Designing a minibinder against the UPF0340 protein llmg_0465

A tyrosine stands out on one helix of the UPF0340 protein llmg_0465 from Lactococcus lactis subsp. cremoris, offering a broad aromatic ring to a binding partner. The site around it mixes nonpolar side chains with acidic residues and exposed backbone groups.

Target sequence: MDLEKLKEETQIIIDDVLKQTEIKSGQVFVLGLSSSEVNGGLIGHASSAEIGQVIVSVIHKTLSDKGIYLAVQACEHLNRALLIEEELADKKDWEIVSVVPQLHAGGSGQVAAYQLFKSPVEVEHIVAQAGLDIGDTSIGMHVKHVQIPVRPISKELGGAHVTALKSRPKLIGGERARYE

The starting minibinder has 93 residues and meets this site with its first and third helices.

Starting sequence: HDSSGGGGSRDEDERAARLRNALVYWMLITQASVKALHQLGDHAEAARVQQEFEQRSARIAAEKDVEEAERQAQLAMPQLLQYHQALRELRRQ

Structure prediction before any mutation:
């Protein structure tokens, strides 16, 4: 699969996920991306950096056009810290931290976002209303409890397994919440 | 066991992939740095950074020096972060 086909398939997946999750303008969407997993299904000389640039560009544009904030997750070696716009960090009063993305630790998504964002900052954790996980990076810690699986229209992108999450309100006072 | 059509071909392919990845990373970081420098108003430094990348990356690619490409890409990242820190300080004023 070439990079143009990767672009087209990414667009199909993100459009489907936004429809299914019903995420709204002003809300936060988390992306987990393993470009090396995607690359495992792409024949030839595509680099993780190129794959990351294509995927993040498509997702960033789609979310930006709908007024949705993108958060790009770092690898576990960086505690899955999130790259977001400074505007969002200020709005939510989330603490900006110092993180240096690593080349060989899945940094392609965040490097692409550094190029695309207006004022990129790193934060320790977030509360997202929905998310897309490309390559089993584990995004659930950043999605508002209670996370509900969403089944994307495609279960794969290149060699990467694709999953998505949305959030529903907690159920309080079920059968076990009786006081009398 | 795999048949050997060209003894070290897999190793050469792996090194070529690493080289391309490092050079593309360095290019993306450089593009972001140039953008940040223009926003800071330091257009001369933006031009110098772009030109230096073009000259050094071409040499590194010709020499197939994977380790140097990876080192340069990794060193470029803290500098980009400093440009963004400067931009945040500027916007607060």
């Amino acid at each position: 699969m070439d990079l143009e086909k990767l672009k087209e398939e990414t667009q199909i997946i993100i459009d489907d996920v936004l429809k299914q999750t019903e995420i709204k303008s002003g809300q936060v969407f988390v992306l987990g991306l393993s470009s090396s997993e995607v690359n495992g299904g792409l024949i030839g000389h595509a680099s993780s950096a190129e794959i990351g640039q294509v995927i993040v560009s498509v997702i960033h544009k789609t979310l930006s056009d709908k007024g949705i904030y993108l958060a790009v997750q770092a690898c576990e070696h960086l505690n899955r810290a999130l790259l977001i716009e400074e505007e969002l960090a200020d709005k939510k009063d989330w603490e900006i931290v110092s993180v240096v993305p690593q080349l060989h630790a899945g940094g392609s998504g965040q490097v692409a976002a550094y190029q695309l964002f207006k004022s990129p900052v790193e934060v320790e954790h977030i509360v997202a209303q929905a998310g897309l996980d490309i390559g089993d990076t584990s995004i659930g810690m950043h999605v508002k409890h209670v996370q509900i699986p969403v089944r994307p229209i495609s279960k794969e992108l290149g060699g990467a397994h694709v999953t998505a999450l949305k959030s529903r309100p907690k159920l309080i006072g079920g059968e076990r919440a009786r006081y009398e | 066991h795999d048949s050997s059509g060209g003894g070290g071909s897999r190793d050469e392919d792996e090194r070529a992939a690493r080289l391309r990845n490092a050079l593309v990373y360095w290019m993306l970081i450089t593009q972001a740095s140039v953008k940040a420098l223009h926003q800071l108003g330091d257009h001369a430094e933006a031009a110098r950074v772009q030109q230096e990348f073009e000259q050094r990356s071409a040499r590194i690619a010709a020499e197939k020096d994977v380790e140097e490409a990876e080192r340069q890409a990794q060193l470029a990242m803290p500098q980009l972060l400093q440009y963004h820190q400067a931009l945040r300080e500027l916007r607060r004023q």

Every structure and outcome here is a prediction, and none comes from a measurement. The steps form a ranked series of variants, each made from the running best and compared with it.

1. What happens with histidine in place of Gln31 and phenylalanine in place of Lys35? On the binder's first helix, Gln31 grazes target Gln115, and Lys35 hydrogen-bonds to that residue's backbone. Result: The modelled interface deteriorates sharply, and the starting design stays. No reliable pose emerges. Phenylalanine cannot donate the lysine's hydrogen bond, which may contribute, but either edit could be responsible.

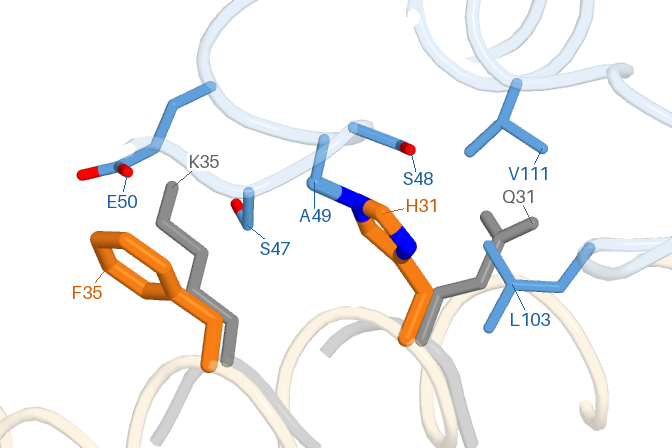
Histidine in place of Gln31 and phenylalanine in place of Lys35, with the old binder overlaid on the new pose, old side chains gray, new ones orange, and target residues including Ser47, Glu50 and Leu103 blue. Here and below, any dashes link polar atoms that lie close in one sampled model; the text goes by what most predictions agree on, which may be fewer bonds.

2. How does the binder fare with phenylalanine in place of Asn21 and serine in place of Gln31? Asn21, on the first helix, rests against target Ser47 and hydrogen-bonds to the backbone of Ser48 and Ala49, while Gln31 brushes target Gln115. Result: The modelled interface deteriorates greatly, so neither edit is kept. The binder cannot be placed with confidence. Losing a small amide suited to exposed backbone is a plausible cause, though the pair does not isolate it.

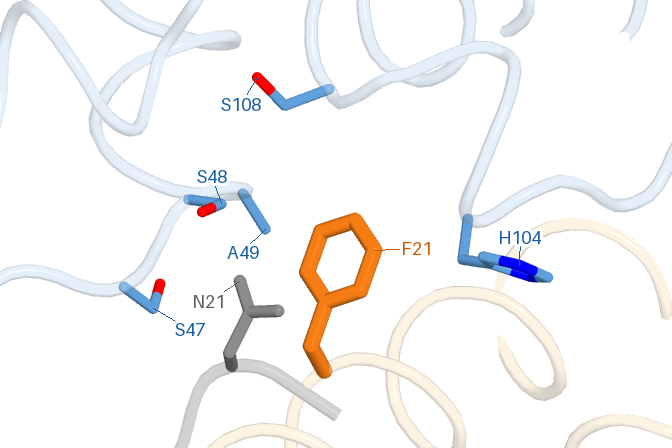
Phenylalanine in place of Asn21, with target Ser47, Ser48, Ala49, His104 and Ser108.

3. What does leucine in place of Tyr25 do? This first-helix tyrosine lies against target Ala49, Leu103, Gly107, Ser108 and Val111, and hydrogen-bonds to the Ser108 backbone. Result: The modelled interface improves, and Leu25 enters the running best. Leucine gives up Gly107 and the hydrogen bond but keeps the other contacts, and binder Pro78 now meets target Val100. This largely nonpolar patch probably accommodates an aliphatic side chain more easily than a bulky ring.

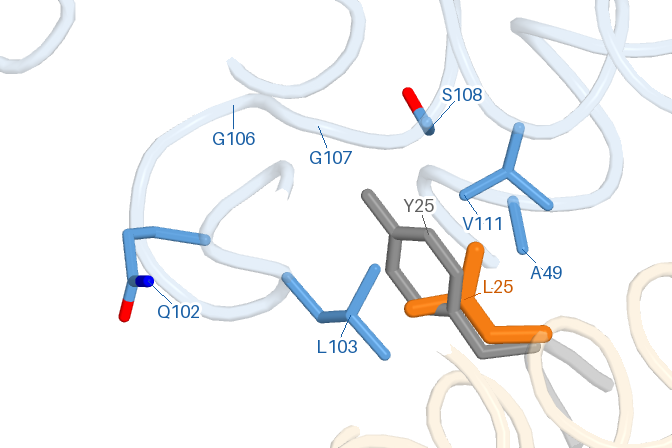
Leucine in place of Tyr25, with target residues including Ala49, Leu103, Ser108 and Val111.

4. What follows from methionine in place of Leu25 and proline in place of Leu81? Leu25 touches target Ala49, Leu103, Ser108 and Val111, while Leu81, on the third helix, touches target Val100 and Tyr114. Result: The modelled interface deteriorates severely, and both edits are dropped. There is no dependable pose to inspect. Proline is the likelier culprit, since it lacks the backbone hydrogen that helps hold a helix together.

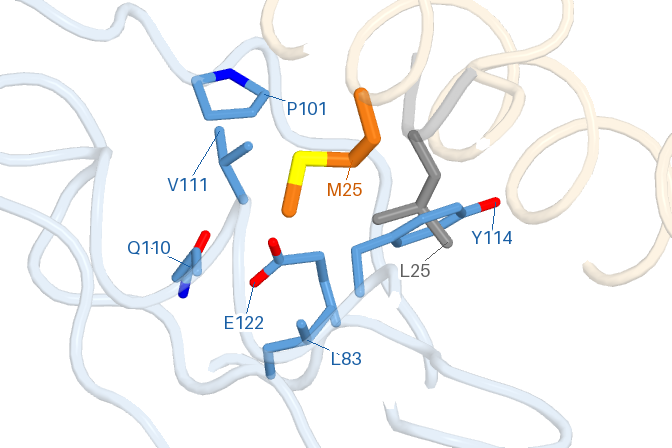
Methionine in place of Leu25, with the old binder overlaid on the new pose and target residues including Pro101, Val111 and Tyr114.

5. What is the effect of histidine in place of Leu28 and valine in place of His84? Leu28, on the first helix, sits against target Gln53 and Val111, and His84, on the third, against target Tyr114 and Pro120. Result: The running best stands, because the modelled interface deteriorates greatly. The new contacts are uncertain. A polar ring may suit target Val111 poorly, and valine is a weak helix former, so both edits are suspect.

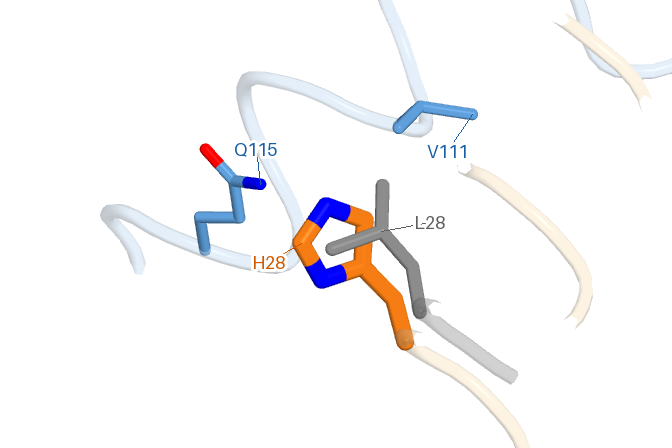
Histidine in place of Leu28, with target Val111 and Gln115 and the old binder overlaid on the new pose.

6. What comes of leucine in place of Val24 and tryptophan in place of Gln74? Val24 contacts target Ala49 and Glu50 from the first helix, and Gln74 contacts target Leu103 from the third. Result: The modelled interface deteriorates steeply, and the pair is set aside. No convincing arrangement of the complex appears. Both replacements add bulk, so crowding is a possible explanation.

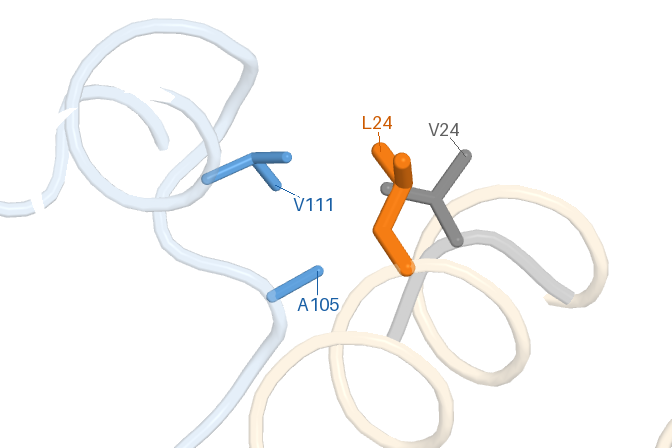
Leucine in place of Val24, with target Ala105 and Val111 and the old binder overlaid on the new pose.

7. What about tryptophan in place of Val24 and valine in place of Met77? Val24 lies on target Ala49 and Glu50, while third-helix Met77 spans target Val100, Pro101 and Tyr114. Result: Here the modelled interface deteriorates sharply, and neither edit carries forward. The binder's placement is unresolved. Tryptophan may be too large for its space, or valine too short to match methionine's reach.

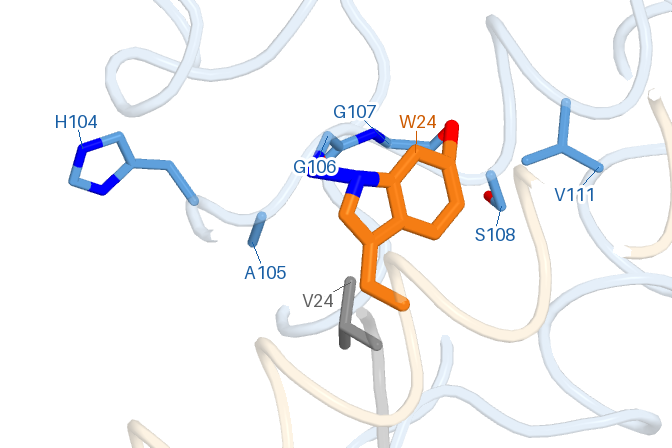
Tryptophan in place of Val24, with target His104 through Ser108 and Val111 and the old binder overlaid on the new pose.

8. How does the design respond to tyrosine in place of Leu80 and leucine in place of His84? Both third-helix residues touch target Tyr114, and His84 also meets target Pro120. Result: The modelled interface deteriorates greatly, leaving the running best as it is. The new side chains keep those partners, and Tyr80 adds a hydrogen bond to the target's Tyr114 backbone. Binder Leu25 loses target Ser108, and target His45 trades binder Arg20 for Ala17. These shifts do not readily explain so large a loss.

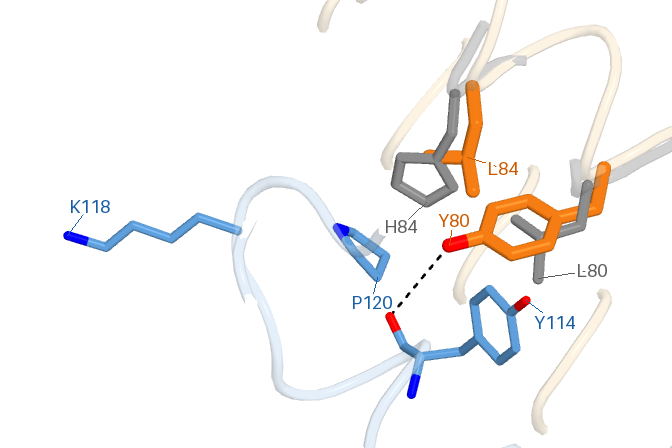
Tyrosine in place of Leu80 and leucine in place of His84, with target Tyr114, Lys118 and Pro120.

9. What happens with methionine in place of Leu25 and tyrosine in place of Pro78? Leu25 contacts target Ala49, Leu103, Ser108 and Val111, and third-helix Pro78 contacts target Val100. Result: The modelled interface improves, and both edits are kept. Tyr78 stays on target Val100, yet Met25 holds only target Ser108, and contacts elsewhere fall away, including binder Met77 with target Val100. Removing proline may steady the helix, although neither edit can be credited alone. Methionine's acceptability here strengthens the case against proline in step 4.

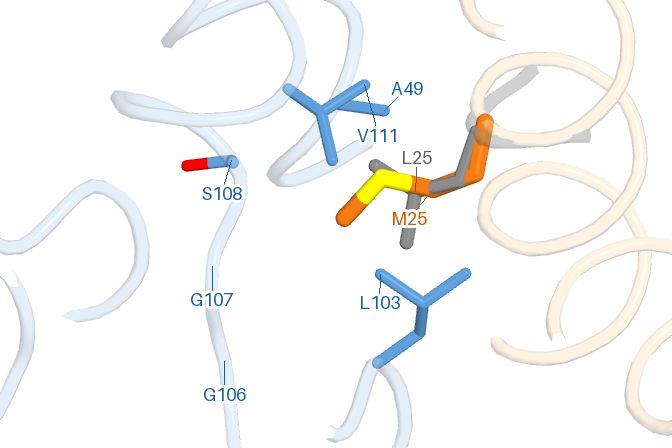
Methionine in place of Leu25, with target residues including Ala49, Leu103, Ser108 and Val111.

10. What do isoleucine in place of Leu75 and glutamine in place of His84 do? On the third helix, Leu75 has no lasting target contact, and His84 now rests on target Pro120. Result: The modelled interface holds about level, and the edits are not adopted. Ile75 remains out of contact and Gln84 keeps target Pro120, suggesting that this contact does not require a histidine ring.

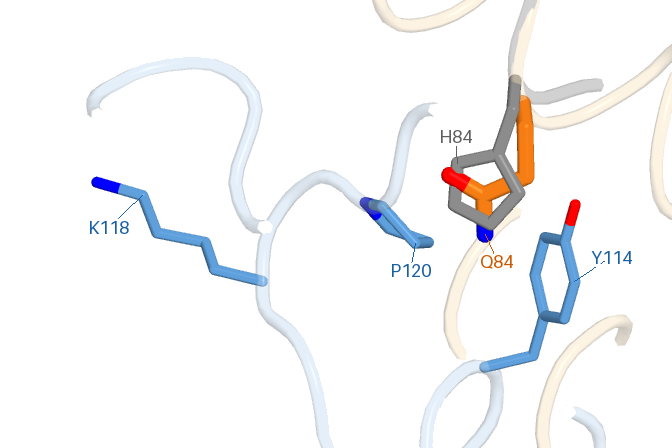
Glutamine in place of His84, with target Tyr114, Lys118 and Pro120.

11. Where do phenylalanine in place of Leu81 and threonine in place of Arg91 lead? Leu81 nestles against target Val100 and Tyr114, and Arg91, near the binder's end, hydrogen-bonds to target Ser119. Result: The modelled interface deteriorates severely, and both are discarded. With no trustworthy pose, the cause is conjecture: the ring may crowd the leucine's space, or threonine may fall short of the serine.

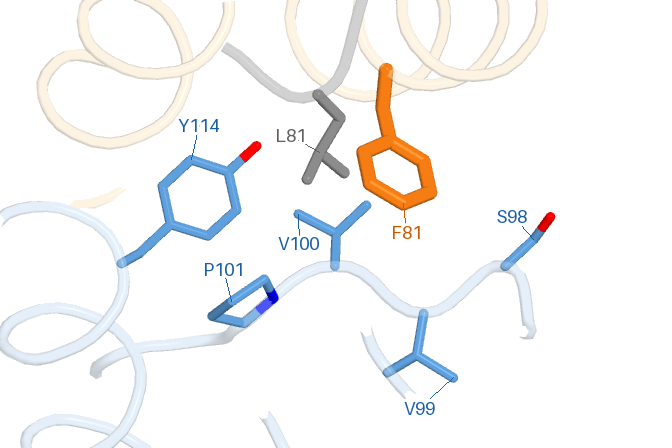
Phenylalanine in place of Leu81, with target Ser98 through Pro101 and Tyr114.

12. What is the effect of glutamate in place of Gln31, whose amide only skims target Gln115? Result: The modelled interface deteriorates, so glutamine stays. Glu31 gains a hydrogen bond to target Gln115, but binder Ala32 loses that partner, and binder Gln74 and Met77 lose their contacts with target Pro101. A negative charge at the interface may cost more in lost hydration than the new bond repays.

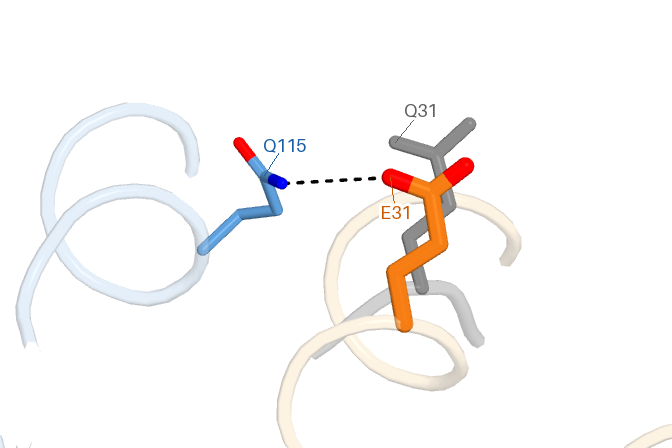
Glutamate in place of Gln31, with target Gln115.

13. How do leucine in place of Ala17 and asparagine in place of His84 fare? Ala17, on the first helix, makes no consistent target contact, while His84 touches target Pro120. Result: With this pair the modelled interface improves, giving a new running best. Leu17 reaches His45 and Ser47 in a target loop, whereas Asn84 only brushes target Tyr114 and Pro120. Binder Leu28 and Gln31 also engage target Gln115. Leucine's longer reach plausibly helps, but its share cannot be separated from asparagine's.

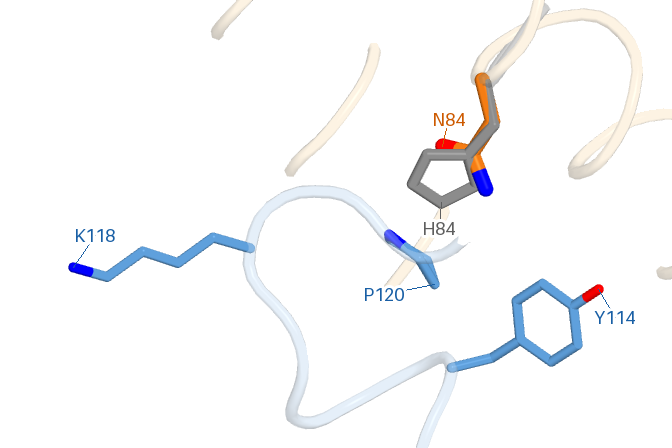
Asparagine in place of His84, with target Tyr114, Lys118 and Pro120.

14. What comes of glutamate in place of Asp13, a first-helix residue with no regular target partner? Result: The modelled interface is essentially unchanged, and Asp13 is retained. Glu13 finds no partner either. Binder Leu17 gains target Ala46, while binder Arg92 loses its salt bridges to target Glu86 and Asp90. Keeping the same charge outside the contact surface probably matters little.

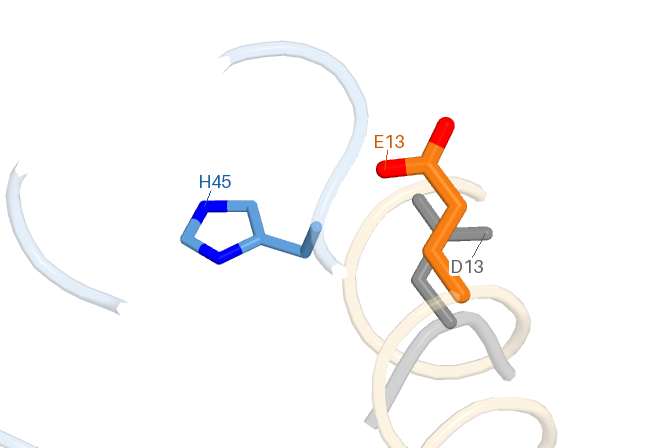
Glutamate in place of Asp13, with target His45.

15. What does tyrosine in place of Asn21 do? The asparagine currently touches target Ser47 and hydrogen-bonds to the Ala49 backbone. Result: Asn21 stays, as the modelled interface deteriorates. Tyr21 spreads over target Ser48, Ala49, Leu103 and His104 and bonds to the Leu103 backbone. However, the Ala49 hydrogen bond disappears, and binder Leu17, Arg20 and Leu28 lose packing against target Ser47, Glu50 and Gln115, respectively. Together with step 2, this suggests that a compact amide seats the helix better than an aromatic ring.

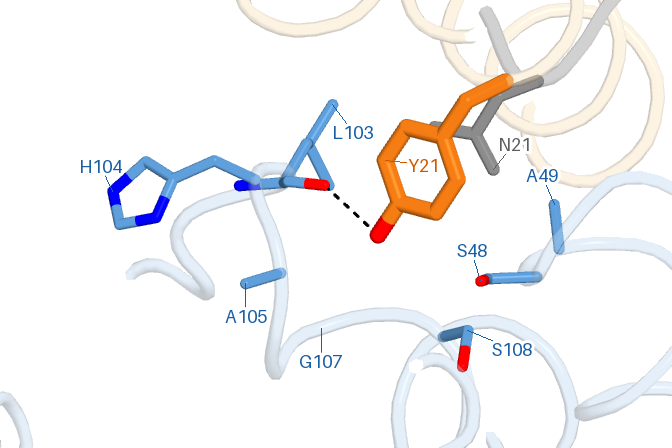
Tyrosine in place of Asn21, with target residues including Ser48, Ala49, Leu103 and His104.

16. What follows from tryptophan in place of Leu80 and tyrosine in place of Asn84? Leu80 leans on target Tyr114, and Asn84 lightly touches target Tyr114 and Pro120. Result: The modelled interface deteriorates sharply, and neither is kept. Tyr84 meets target Tyr114, but Trp80 has no stable contact, and binder Gln74 loses its bond to the target's Pro101 backbone. As in step 8, an aromatic residue at binder position 80 may fit poorly, though both steps also change position 84.

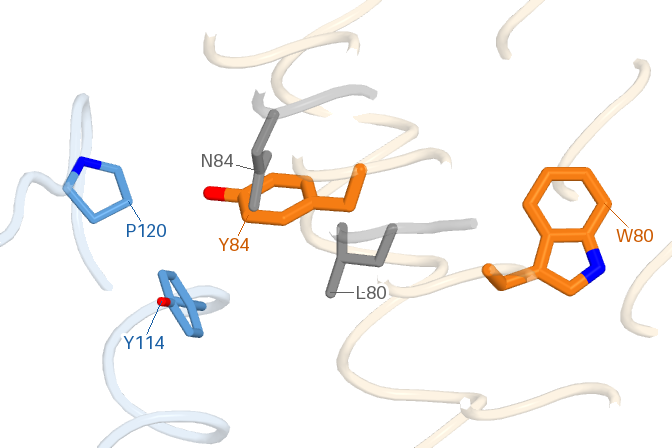
Tryptophan in place of Leu80 and tyrosine in place of Asn84, with target Tyr114 and Pro120 and the old binder overlaid on the new pose.

17. What about glutamate in place of Asp11 and alanine in place of Leu87? These residues, on the first and third helices respectively, have no persistent target contact. Result: The modelled interface improves, and both edits join the running best. Neither new residue engages the target. Elsewhere, binder Ala32 moves from target Gln115 to Tyr114, and binder Lys35 and Gln39 gain hydrogen bonds to the target backbone at Tyr114 and Lys118, respectively. The effect seems indirect, perhaps through helix stability or packing within the binder.

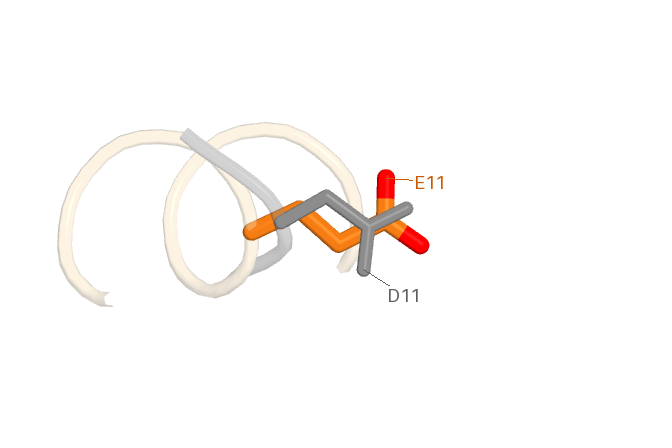
Glutamate in place of Asp11, with no target residue near enough to draw.

18. How does the design respond to leucine in place of Gln31? The glutamine now both rests against target Gln115 and hydrogen-bonds to it. Result: The modelled interface stays about the same, and the running best keeps Gln31. Leu31 preserves the packing without the bond, and binder Ala32 shifts back from target Tyr114 to Gln115. The hydrogen bond thus appears dispensable when a neutral side chain fills the space.

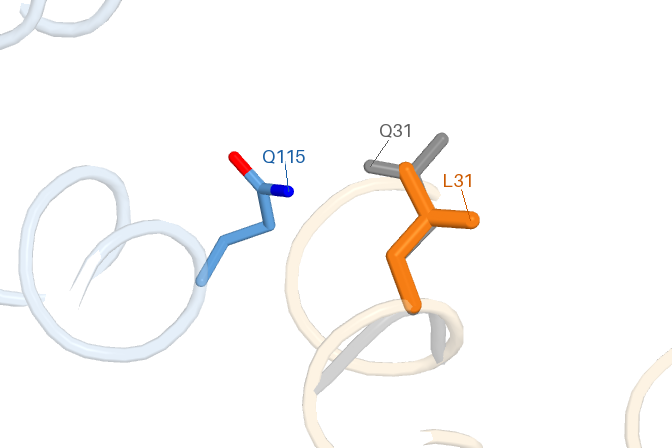
Leucine in place of Gln31, with target Gln115.

19. What happens with leucine in place of Ala73 and lysine in place of Arg91? On the third helix, Ala73 just reaches target Leu103, while Arg91 forms a salt bridge with target Glu86 and a hydrogen bond with Ser119. Result: The modelled interface deteriorates, and the pair is dropped. Leu73 settles against target Leu103, and Lys91 keeps the salt bridge but loses target Ser119. Binder Gln74 loses its bonds to the target backbone at Pro101 and Leu103, and binder Arg92 its bridge to target Glu86. The added packing probably fails to repay these polar losses, though the blame cannot be divided between the edits.

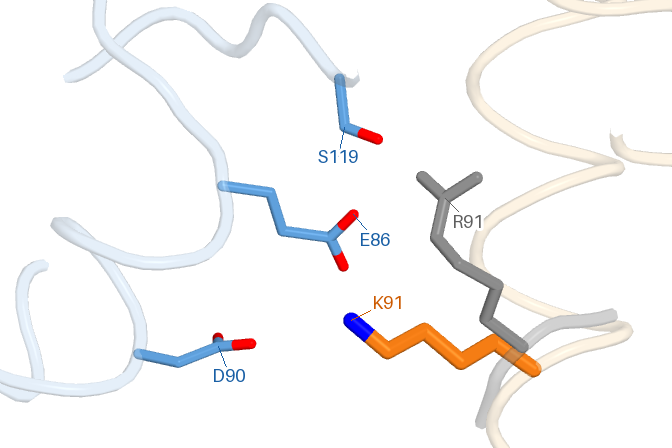
Lysine in place of Arg91, with target Glu86, Asp90 and Ser119.

The overall best is the design from step 17, whose modelled interface is confidently predicted and greatly improved over the start. It differs from the starting binder by carrying Glu11, Leu17, Met25, Tyr78, Asn84 and Ala87.

Final sequence: HDSSGGGGSREEDERALRLRNALVMWMLITQASVKALHQLGDHAEAARVQQEFEQRSARIAAEKDVEEAERQAQLAMYQLLQYNQAARELRRQ

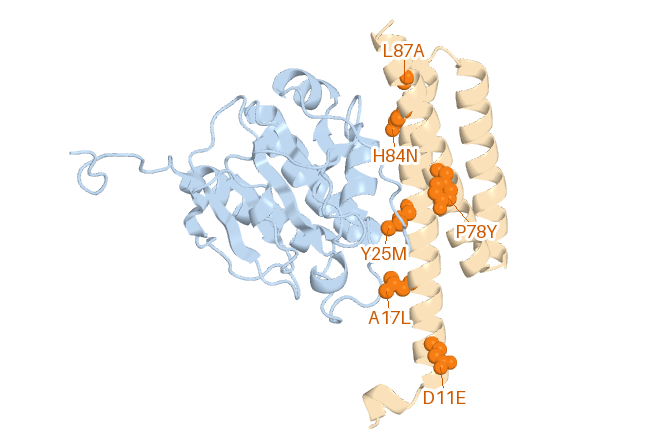
The whole final complex, with the target pale blue, the binder pale orange and the side chains that differ from the start as orange spheres.

On the binder's first helix, the predictions favor nonaromatic, nonpolar side chains. Leu17 covers target His45 through Ser47, Val24 meets target Ala49 and Glu50, and Met25, Leu28 and Ile29 gather around target Val111, with Met25 also reaching target Ala49, Leu103 and Ser108 in the final model. Polar residues flank this strip: Arg20 pairs with target Glu50, while Asn21, Lys35 and Gln39 hydrogen-bond to target backbone. Binder position 31 does better with neutral glutamine or leucine than with glutamate.

On the third helix, the favored design surrounds target Tyr114 with binder Met77, Leu80 and Leu81, and uses the Gln74 amide to hold the target backbone at Pro101 and Leu103. Binder Arg88, Arg91 and Arg92 supply long, positive side chains near target Glu86, with Arg92 also reaching target Asp90.

The predictions disfavor tyrosine at binder positions 21 and 25. Less certainly, because the edits come in pairs, they disfavor extra bulk at position 24, aromatic rings at 80 and 81, and proline within the third helix. Overall they favor side chains that fit while preserving the surrounding bonds to the target's backbone, even where a larger residue would touch more of the target.